Scientist: The target is a restriction endonuclease from Cardiobacterium, possibly just one domain of it: MNLLKQQDLLNITDDHKLLETMTLSMPFLLEVVATIVQASRSVHPQAPESYKGAGIWGLGSALIRERLVPFGWEVKSHRNDEQIIHRISGVSITVKKGDKHTGLPGLPVSQKSPAGELIQEAVTQNGQLLLFPHAAPPQSLQRWFLLVYDDGINARAEFSLPITLSRNGRRFAQFARRIIIPIEAYMNDVIPLNPNETQDDFEIKVKKSG

The starting antibody Fv, with its heavy chain (HC) and light chain (LC) each numbered sequentially, is: VH: QVQLVQSGAEVKKPGSSVKVSCKASGGIFKIMEISWVRQAPGQGLEWMGSILPVEDEINYAQKFQGRVTITADESTSTAYMELSSLRSEDTAVYYCARNFHYMFDHWGQGTLVTVSS VL: DIQMTQSPSSVSASVGDRVTITCRASQGVSIFLNWYQQKPGKAPKLLIYATKTLQSGVPSRFSGSGSGTDFTLTISSLQPEDFATYYCQQSSDGWTFGQGTKVEIK

Predicted structure:
């Protein structure tokens, strides 16, 4: 499991094919990111930053849960470290707000906020799993990050596997892989995909219990 | 809700080409992956190919390579499938469908293409 | 290519009967198996994805089971509107449909 998974990471250069080994797809990641960007742009500008961050994770997690759980993914929460895990493929997804370099190849990227203890442990474990897959426990996970950046004008995203931290431990440094999610092709007024959006959705508004 | 609306039925002669359209609404066309699936009369379903416009990612089934061309026009939110060198066995209903996370969750109404002399 | 074989090719049954359709893959497809319903003159409609998950709006009398190479669609109590052809489809490696099973109601 661990060795085969690390071999796929190193040997599969096509991003779409690598995503398939994780029971993911580019169209799915595009829709998740589009949903997150729409939600982010709909939050009142004066809302607290903690609310904006929670909204992004909550909406991303909801879509991921709806579409991935039937394929054997599970949600795990621990001290505000929320993961969406596929144990058969040995992968987890954590959704985070990315810094201004998100989605830009060749530039150093990290999450917007400094990495806390649980994220630092996740990145360290990613590096250990890459270097020593035979020594890692059989249930070890690659901790992938879905990083989403949106300043209200430019939206960018990537699905990335950090393996080292900066000297002070607060930022991602090196990555085993960075998969650019080409959301950047959208204009400022891109209308995100909404699974419930229809031309006649006023009946949906009447049903509060749904 | 995603909706896919296809062009109307066509009658074609052997050796000619047909181009079927599929107009998408209710989503962002540029990030939709659209597949083409055909069904000969009384027969099953056969995948022909797909396009993801945002990456200009086009895939063809091996059986149709060289005869099928799939394109997209983002300004009209429309995907196209063109099948050349038509034969009588190409008589079928041609569907477009959204390929989303290992399933086809939305389908066009179908376009009957009849190839006869 | 992964080939999908459905059985039976057709079944004739009465309203209220339990109907079982099987689908076999030529190699393992894990849980990546979908079921579609197609009524005459209509496009296919997704019923079940990921082996056993019902698409929204599909009645609970439909169920899916299986894994790997052997899969089953079950209609627990056949209704008149279930007259249709049913297709399995693997999505593990490419897209391959079974040849279909026609369900006829007496």

Colleague: All the structures and binding effects here are computed predictions, not measurements.

Scientist: What's HC Gly26Asn, in CDR-H1, likely to do to binding?

Colleague: Likely diminish it greatly. Gly26 has no steady contact with the target, yet the variant cannot be placed reliably. Contacts don't explain this; perhaps the loop needs glycine's backbone freedom.

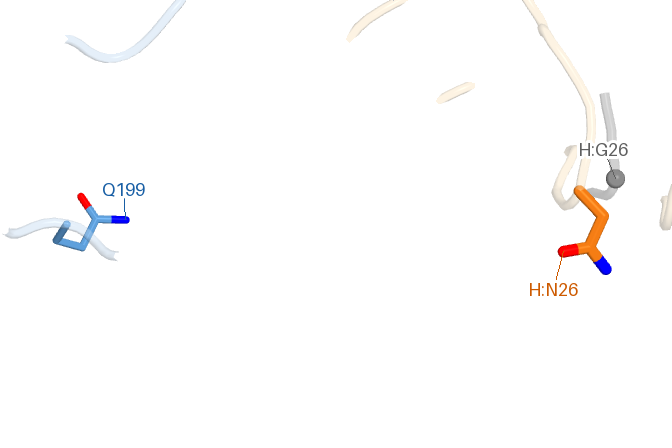
HC Gly26Asn with target Gln199, showing the old side chain in gray, the new in orange and the target in blue. Only one of the repeated predictions is pictured each time, with dashes for its possible hydrogen bonds; the discussion ignores those that don't recur across predictions.

Scientist: How should LC Thr53Leu, in CDR-L2, rank against the parent?

Colleague: Far below it in predicted binding. Thr53 rests against target Pro70, while the leucine variant has no dependable pose. A longer side chain may not fit there.

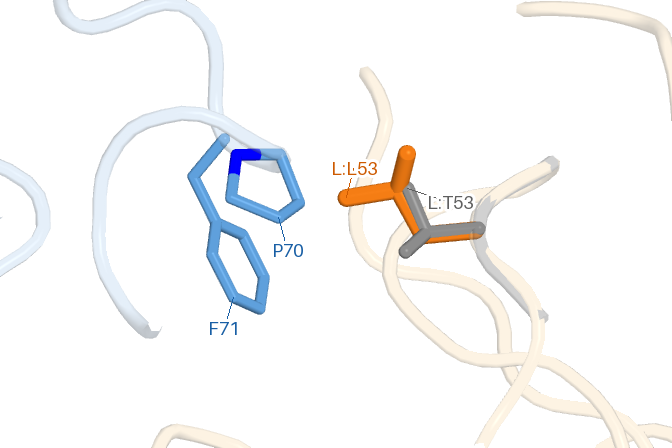
LC Thr53Leu, laid onto the parent's pose, with target Pro70 and Phe71.

Scientist: Does HC His101Tyr, in CDR-H3, reduce binding?

Colleague: Yes, it is predicted to. His101 nestles among target Leu24, Phe28, Leu68 and Phe71. Tyrosine might seem suited to such hydrophobic company, but the pose becomes uncertain, so the larger ring may crowd the site.

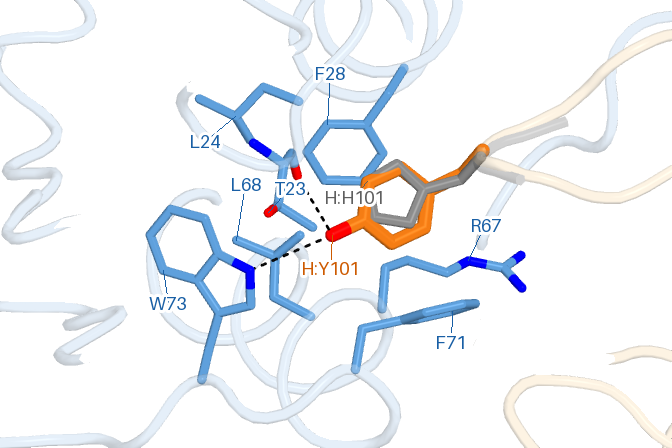
HC His101Tyr with target residues including Leu24, Phe28, Leu68 and Phe71.

Scientist: Give a verdict on HC Ile28Arg, in CDR-H1: tighter, looser or the same?

Colleague: Much tighter, as modelled, and this becomes the parent. Isoleucine only leans on target Tyr186. Arginine reaches a target helix, forming a salt bridge with Glu31, packing against Ala34 and hydrogen bonding to Gln38. Its long stem and charged, hydrogen-donating tip appear to suit that mixed surface.

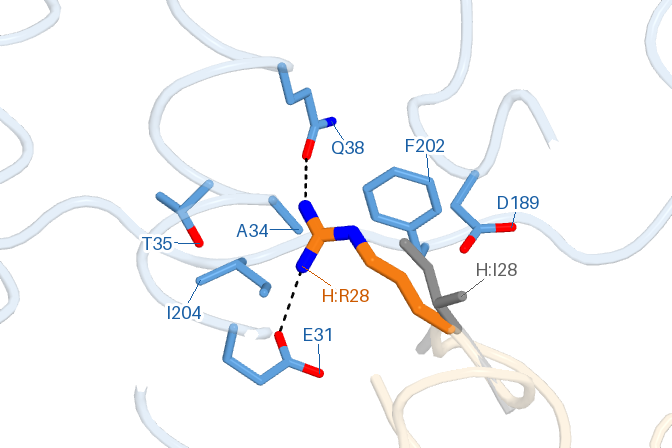
HC Ile28Arg with target residues including Glu31, Ala34 and Gln38.

Scientist: Is HC Gly27Lys in CDR-H1, together with HC Arg98Asn in CDR-H3, harmful or helpful?

Colleague: Harmful, the prediction suggests. Gly27 has no stable contact, whereas Lys27 pairs with target Glu31, but HC Arg28 loses its own salt bridge to that residue. Asn98 also gives up Arg98's faint touch on it. The bridge seems merely to change hands, though neither mutation can be blamed alone.

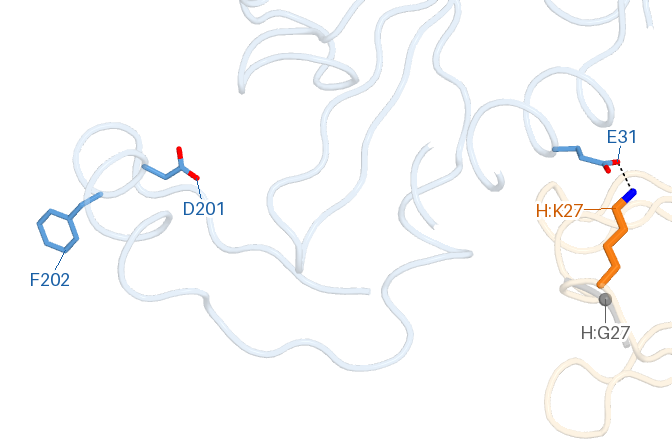
HC Gly27Lys with target Glu31, Asp201 and Phe202.

Scientist: Any binding penalty from HC Gly27Arg with HC Ile31Tyr, both in CDR-H1?

Colleague: Yes, a predicted penalty. Arg27 gains a salt bridge to target Glu31 and packing against Tyr186. HC residue 31 keeps target Leu30 but trades Glu31 for Pro182 and Tyr186. The pose shifts, and HC Arg28 loses its contacts with target Glu31, Ala34 and Gln38. HC Glu55 and Glu57 also end up near target Asp14 and Glu20, respectively. The lost contacts and like charges probably outweigh the gains.

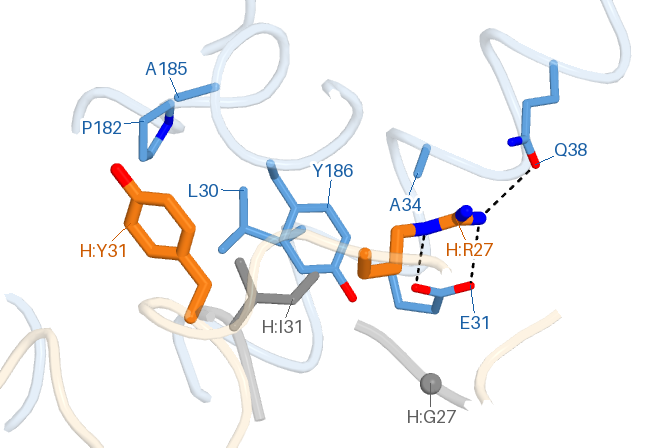
HC Gly27Arg and Ile31Tyr with target residues including Leu30, Glu31, Pro182 and Tyr186.

Scientist: What's LC Thr53Ser likely to do?

Colleague: Likely weaken binding sharply. Without threonine's methyl group, serine only grazes target Pro70. Since leucine also fares badly, this position seems to need a close match in size and shape.

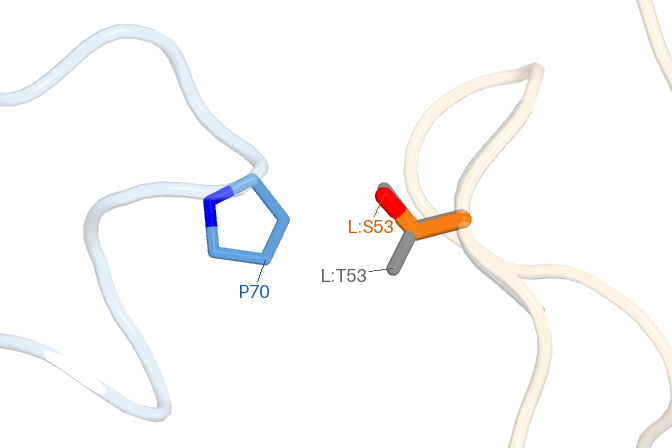
LC Thr53Ser with target Pro70, the parent laid onto the new pose.

Scientist: Where should the framework mutation LC Tyr49Arg rank?

Colleague: Far below the parent, by prediction. Tyr49 lies against target Pro70 and Phe71, and arginine leaves the complex without a trustworthy pose. A flexible, charged side chain is probably a poor substitute for a flat ring on this nonpolar patch.

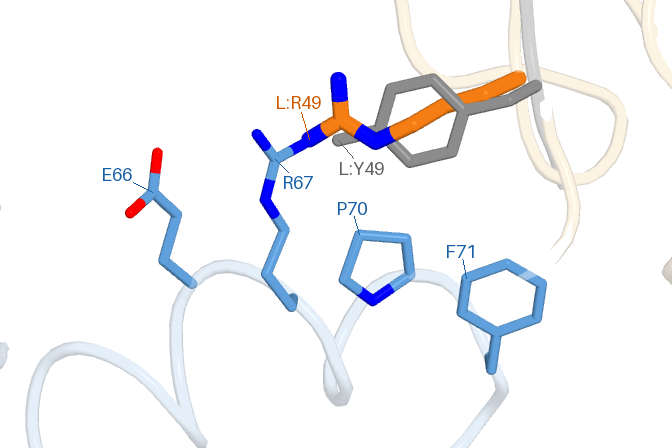
LC Tyr49Arg, laid onto the parent's pose, with target Glu66, Arg67, Pro70 and Phe71.

Scientist: Does LC Phe32Tyr, in CDR-L1, reduce binding?

Colleague: Yes, heavily, in the model. Phe32 sits against target Thr23 and Phe71, and adding just a hydroxyl makes the placement uncertain. There may be no room or polar partner for it.

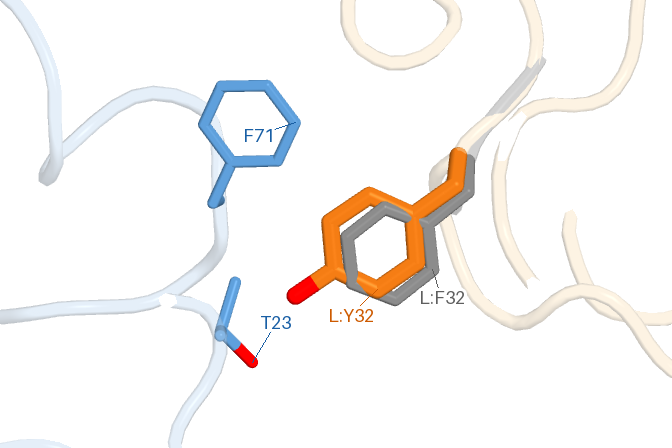
LC Phe32Tyr, laid onto the parent's pose, with target Thr23 and Phe71.

Scientist: And the verdict on LC Phe32Leu?

Colleague: Much looser, as computed. Again no reliable pose emerges to replace the packing on target Thr23 and Phe71. Leucine is hydrophobic but smaller and not flat, so the two substitutions together suggest that phenylalanine's particular shape matters.

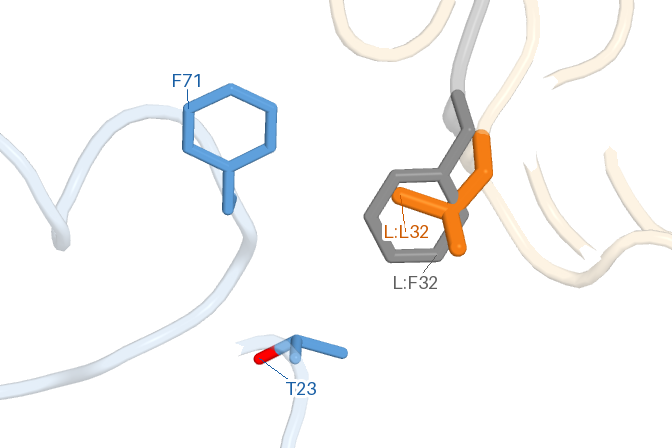
LC Phe32Leu with target Thr23 and Phe71.

Scientist: Is HC Arg28Ser harmful or helpful?

Colleague: Harmful to predicted binding. Serine touches target Tyr186 but loses Glu31, Ala34 and Gln38. HC Arg98 picks up a salt bridge to target Glu31, apparently without making up the difference. That suggests Arg28 offers more than charge pairing alone.

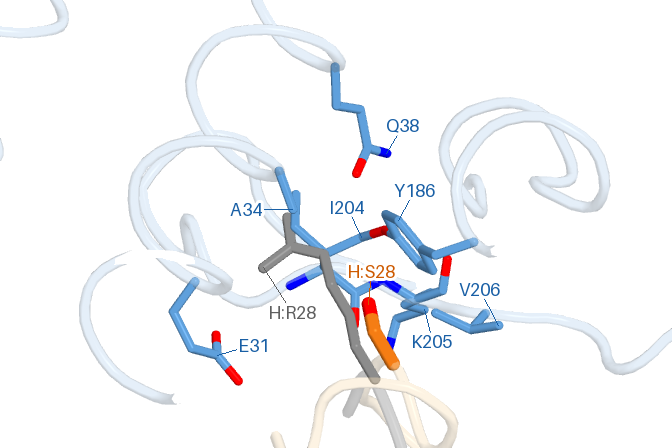
HC Arg28Ser with target residues including Glu31, Ala34, Gln38 and Tyr186.

Scientist: Any penalty from HC Lys30Glu, in CDR-H1?

Colleague: Yes, a large one is predicted. Lys30 only brushes target Asp189, but reversing its charge leaves no convincing pose. Repulsion between the two carboxylates is a plausible cause.

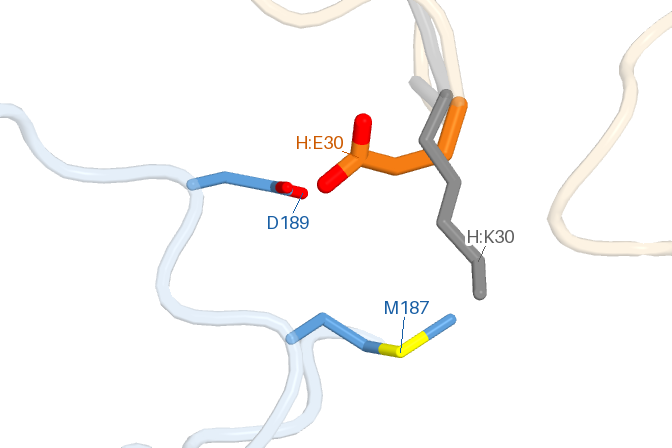
HC Lys30Glu, laid onto the parent's pose, with target Met187 and Asp189.

Scientist: What's HC Phe100Met, in CDR-H3, likely to do?

Colleague: Likely diminish binding a great deal. Phe100 packs against target Phe28, Glu31 and Arg67, whereas the methionine variant cannot be positioned with confidence. A flexible chain probably fills that space less well than a rigid aromatic ring.

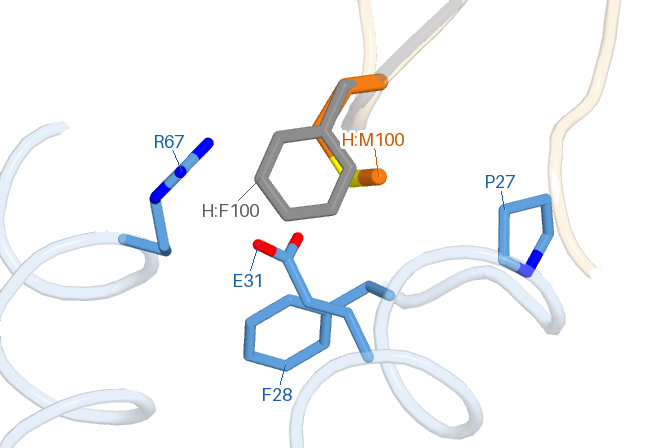
HC Phe100Met with target Pro27, Phe28, Glu31 and Arg67.

Scientist: How should HC Glu57Tyr, in CDR-H2, rank?

Colleague: Above the parent in predicted binding, so it is carried forward. Glu57 puts a negative charge near target Asp14. Tyrosine hydrogen bonds to that aspartate instead, and packs against both it and target His16. A likely repulsion gives way to favorable contacts.

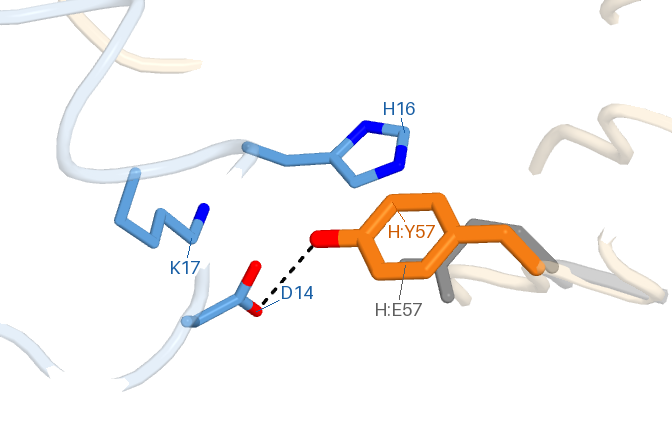
HC Glu57Tyr with target Asp14, His16 and Lys17.

Scientist: Does HC Glu55Gln in CDR-H2, combined with HC Tyr102Phe in CDR-H3, reduce binding?

Colleague: No, it is predicted to increase it, and both mutations join the parent. Gln55 sheds a charge and some packing on target His16, while keeping the hydrogen bond to it and the contact with Pro182. Phe102 loses tyrosine's hydrogen bond to the backbone of target Leu24, but still packs against Thr23, Leu24 and Phe71, and adds Glu20.

Elsewhere, HC Lys30 forms a salt bridge with target Asp189 and HC Met103 meets target Arg67, although HC Glu74 also comes near the like-charged Asp189. Removing an acid near an acidic surface may help, as may the altered packing, but the credit can't be divided.

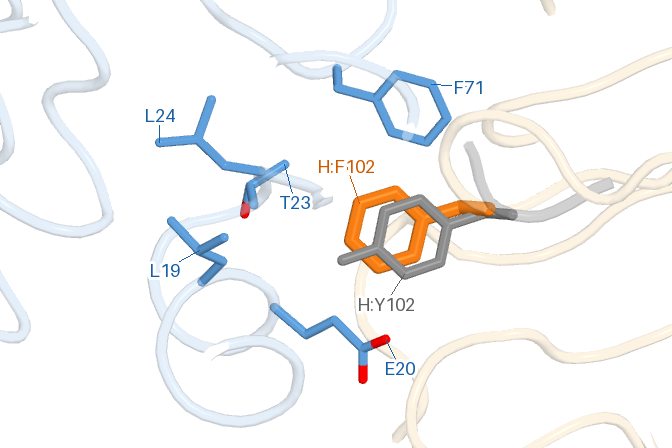
HC Tyr102Phe with target Leu19, Glu20, Thr23, Leu24 and Phe71.

Scientist: Tighter, looser or the same with HC Phe102Leu?

Colleague: Looser, in the model. Leucine keeps target Phe71 but loses Glu20, Thr23 and Leu24. Its HC neighbors lose contacts too: Phe100 with target Pro27, His101 its hydrogen bond to target Ser25, and Met103 with target Arg67. HC Leu52 gains packing on target Pro27, seemingly too little to compensate. The ring may both span the patch and steady the loop.

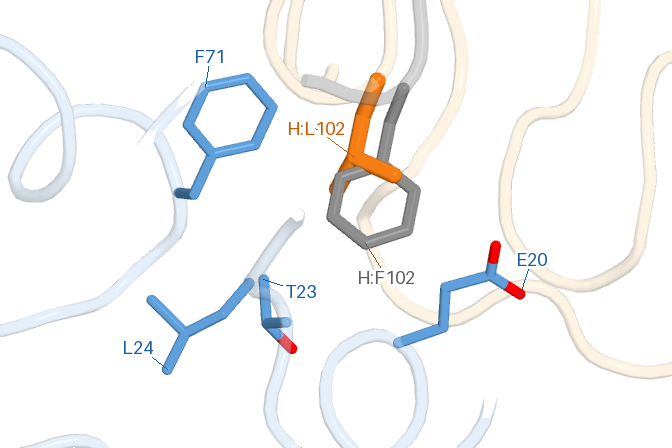
HC Phe102Leu with target Glu20, Thr23, Leu24 and Phe71.

Scientist: Which design comes out best overall?

Colleague: The one with HC Ile28Arg, Glu55Gln, Glu57Tyr and Tyr102Phe and an unchanged LC. Its predicted binding is far better than the start's, and its interface is modelled confidently: VH: QVQLVQSGAEVKKPGSSVKVSCKASGGRFKIMEISWVRQAPGQGLEWMGSILPVQDYINYAQKFQGRVTITADESTSTAYMELSSLRSEDTAVYYCARNFHFMFDHWGQGTLVTVSS VL: DIQMTQSPSSVSASVGDRVTITCRASQGVSIFLNWYQQKPGKAPKLLIYATKTLQSGVPSRFSGSGSGTDFTLTISSLQPEDFATYYCQQSSDGWTFGQGTKVEIK

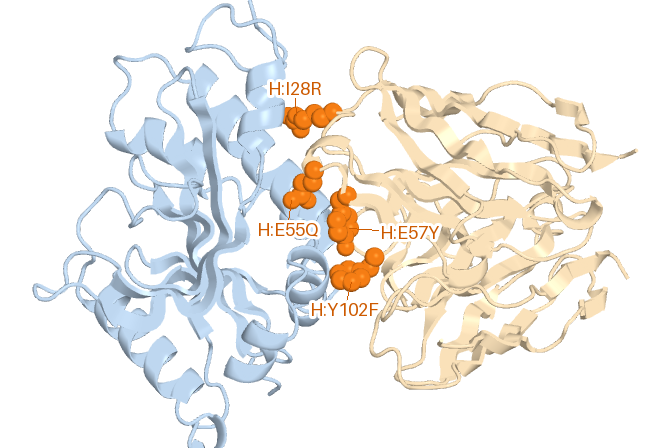
The whole final complex, with the target pale blue, the binder pale orange and side chains that differ from the start as orange spheres.

Scientist: So what does this target want from a binder?

Colleague: The predictions favor a closely fitted, largely aromatic center. HC Phe100, His101 and Phe102 cover the patch around target Leu24, Phe28, Arg67 and Phe71, while LC Phe32, Tyr49 and Thr53 close around the target's Pro70 and Phe71 loop. Rings seem to work best in their present sizes, and LC 53 suits threonine's compact, branched shape.

Around that center, they favor matching the target's acids: arginine at HC 28 for target Glu31 and Gln38, lysine at HC 30 for target Asp189, and tyrosine at HC 57 for target Asp14 and His16. Glutamine at HC 55 also fits, though it appears only alongside Phe102.

They argue against acids at HC 30 or 57, swapping the central rings for nonaromatic side chains, and enlarging HC His101 or LC Phe32. The HC glycines also look best left alone: replacing Gly26 unsettles the pose, and both variants with a positive charge at 27 cost HC Arg28 its salt bridge.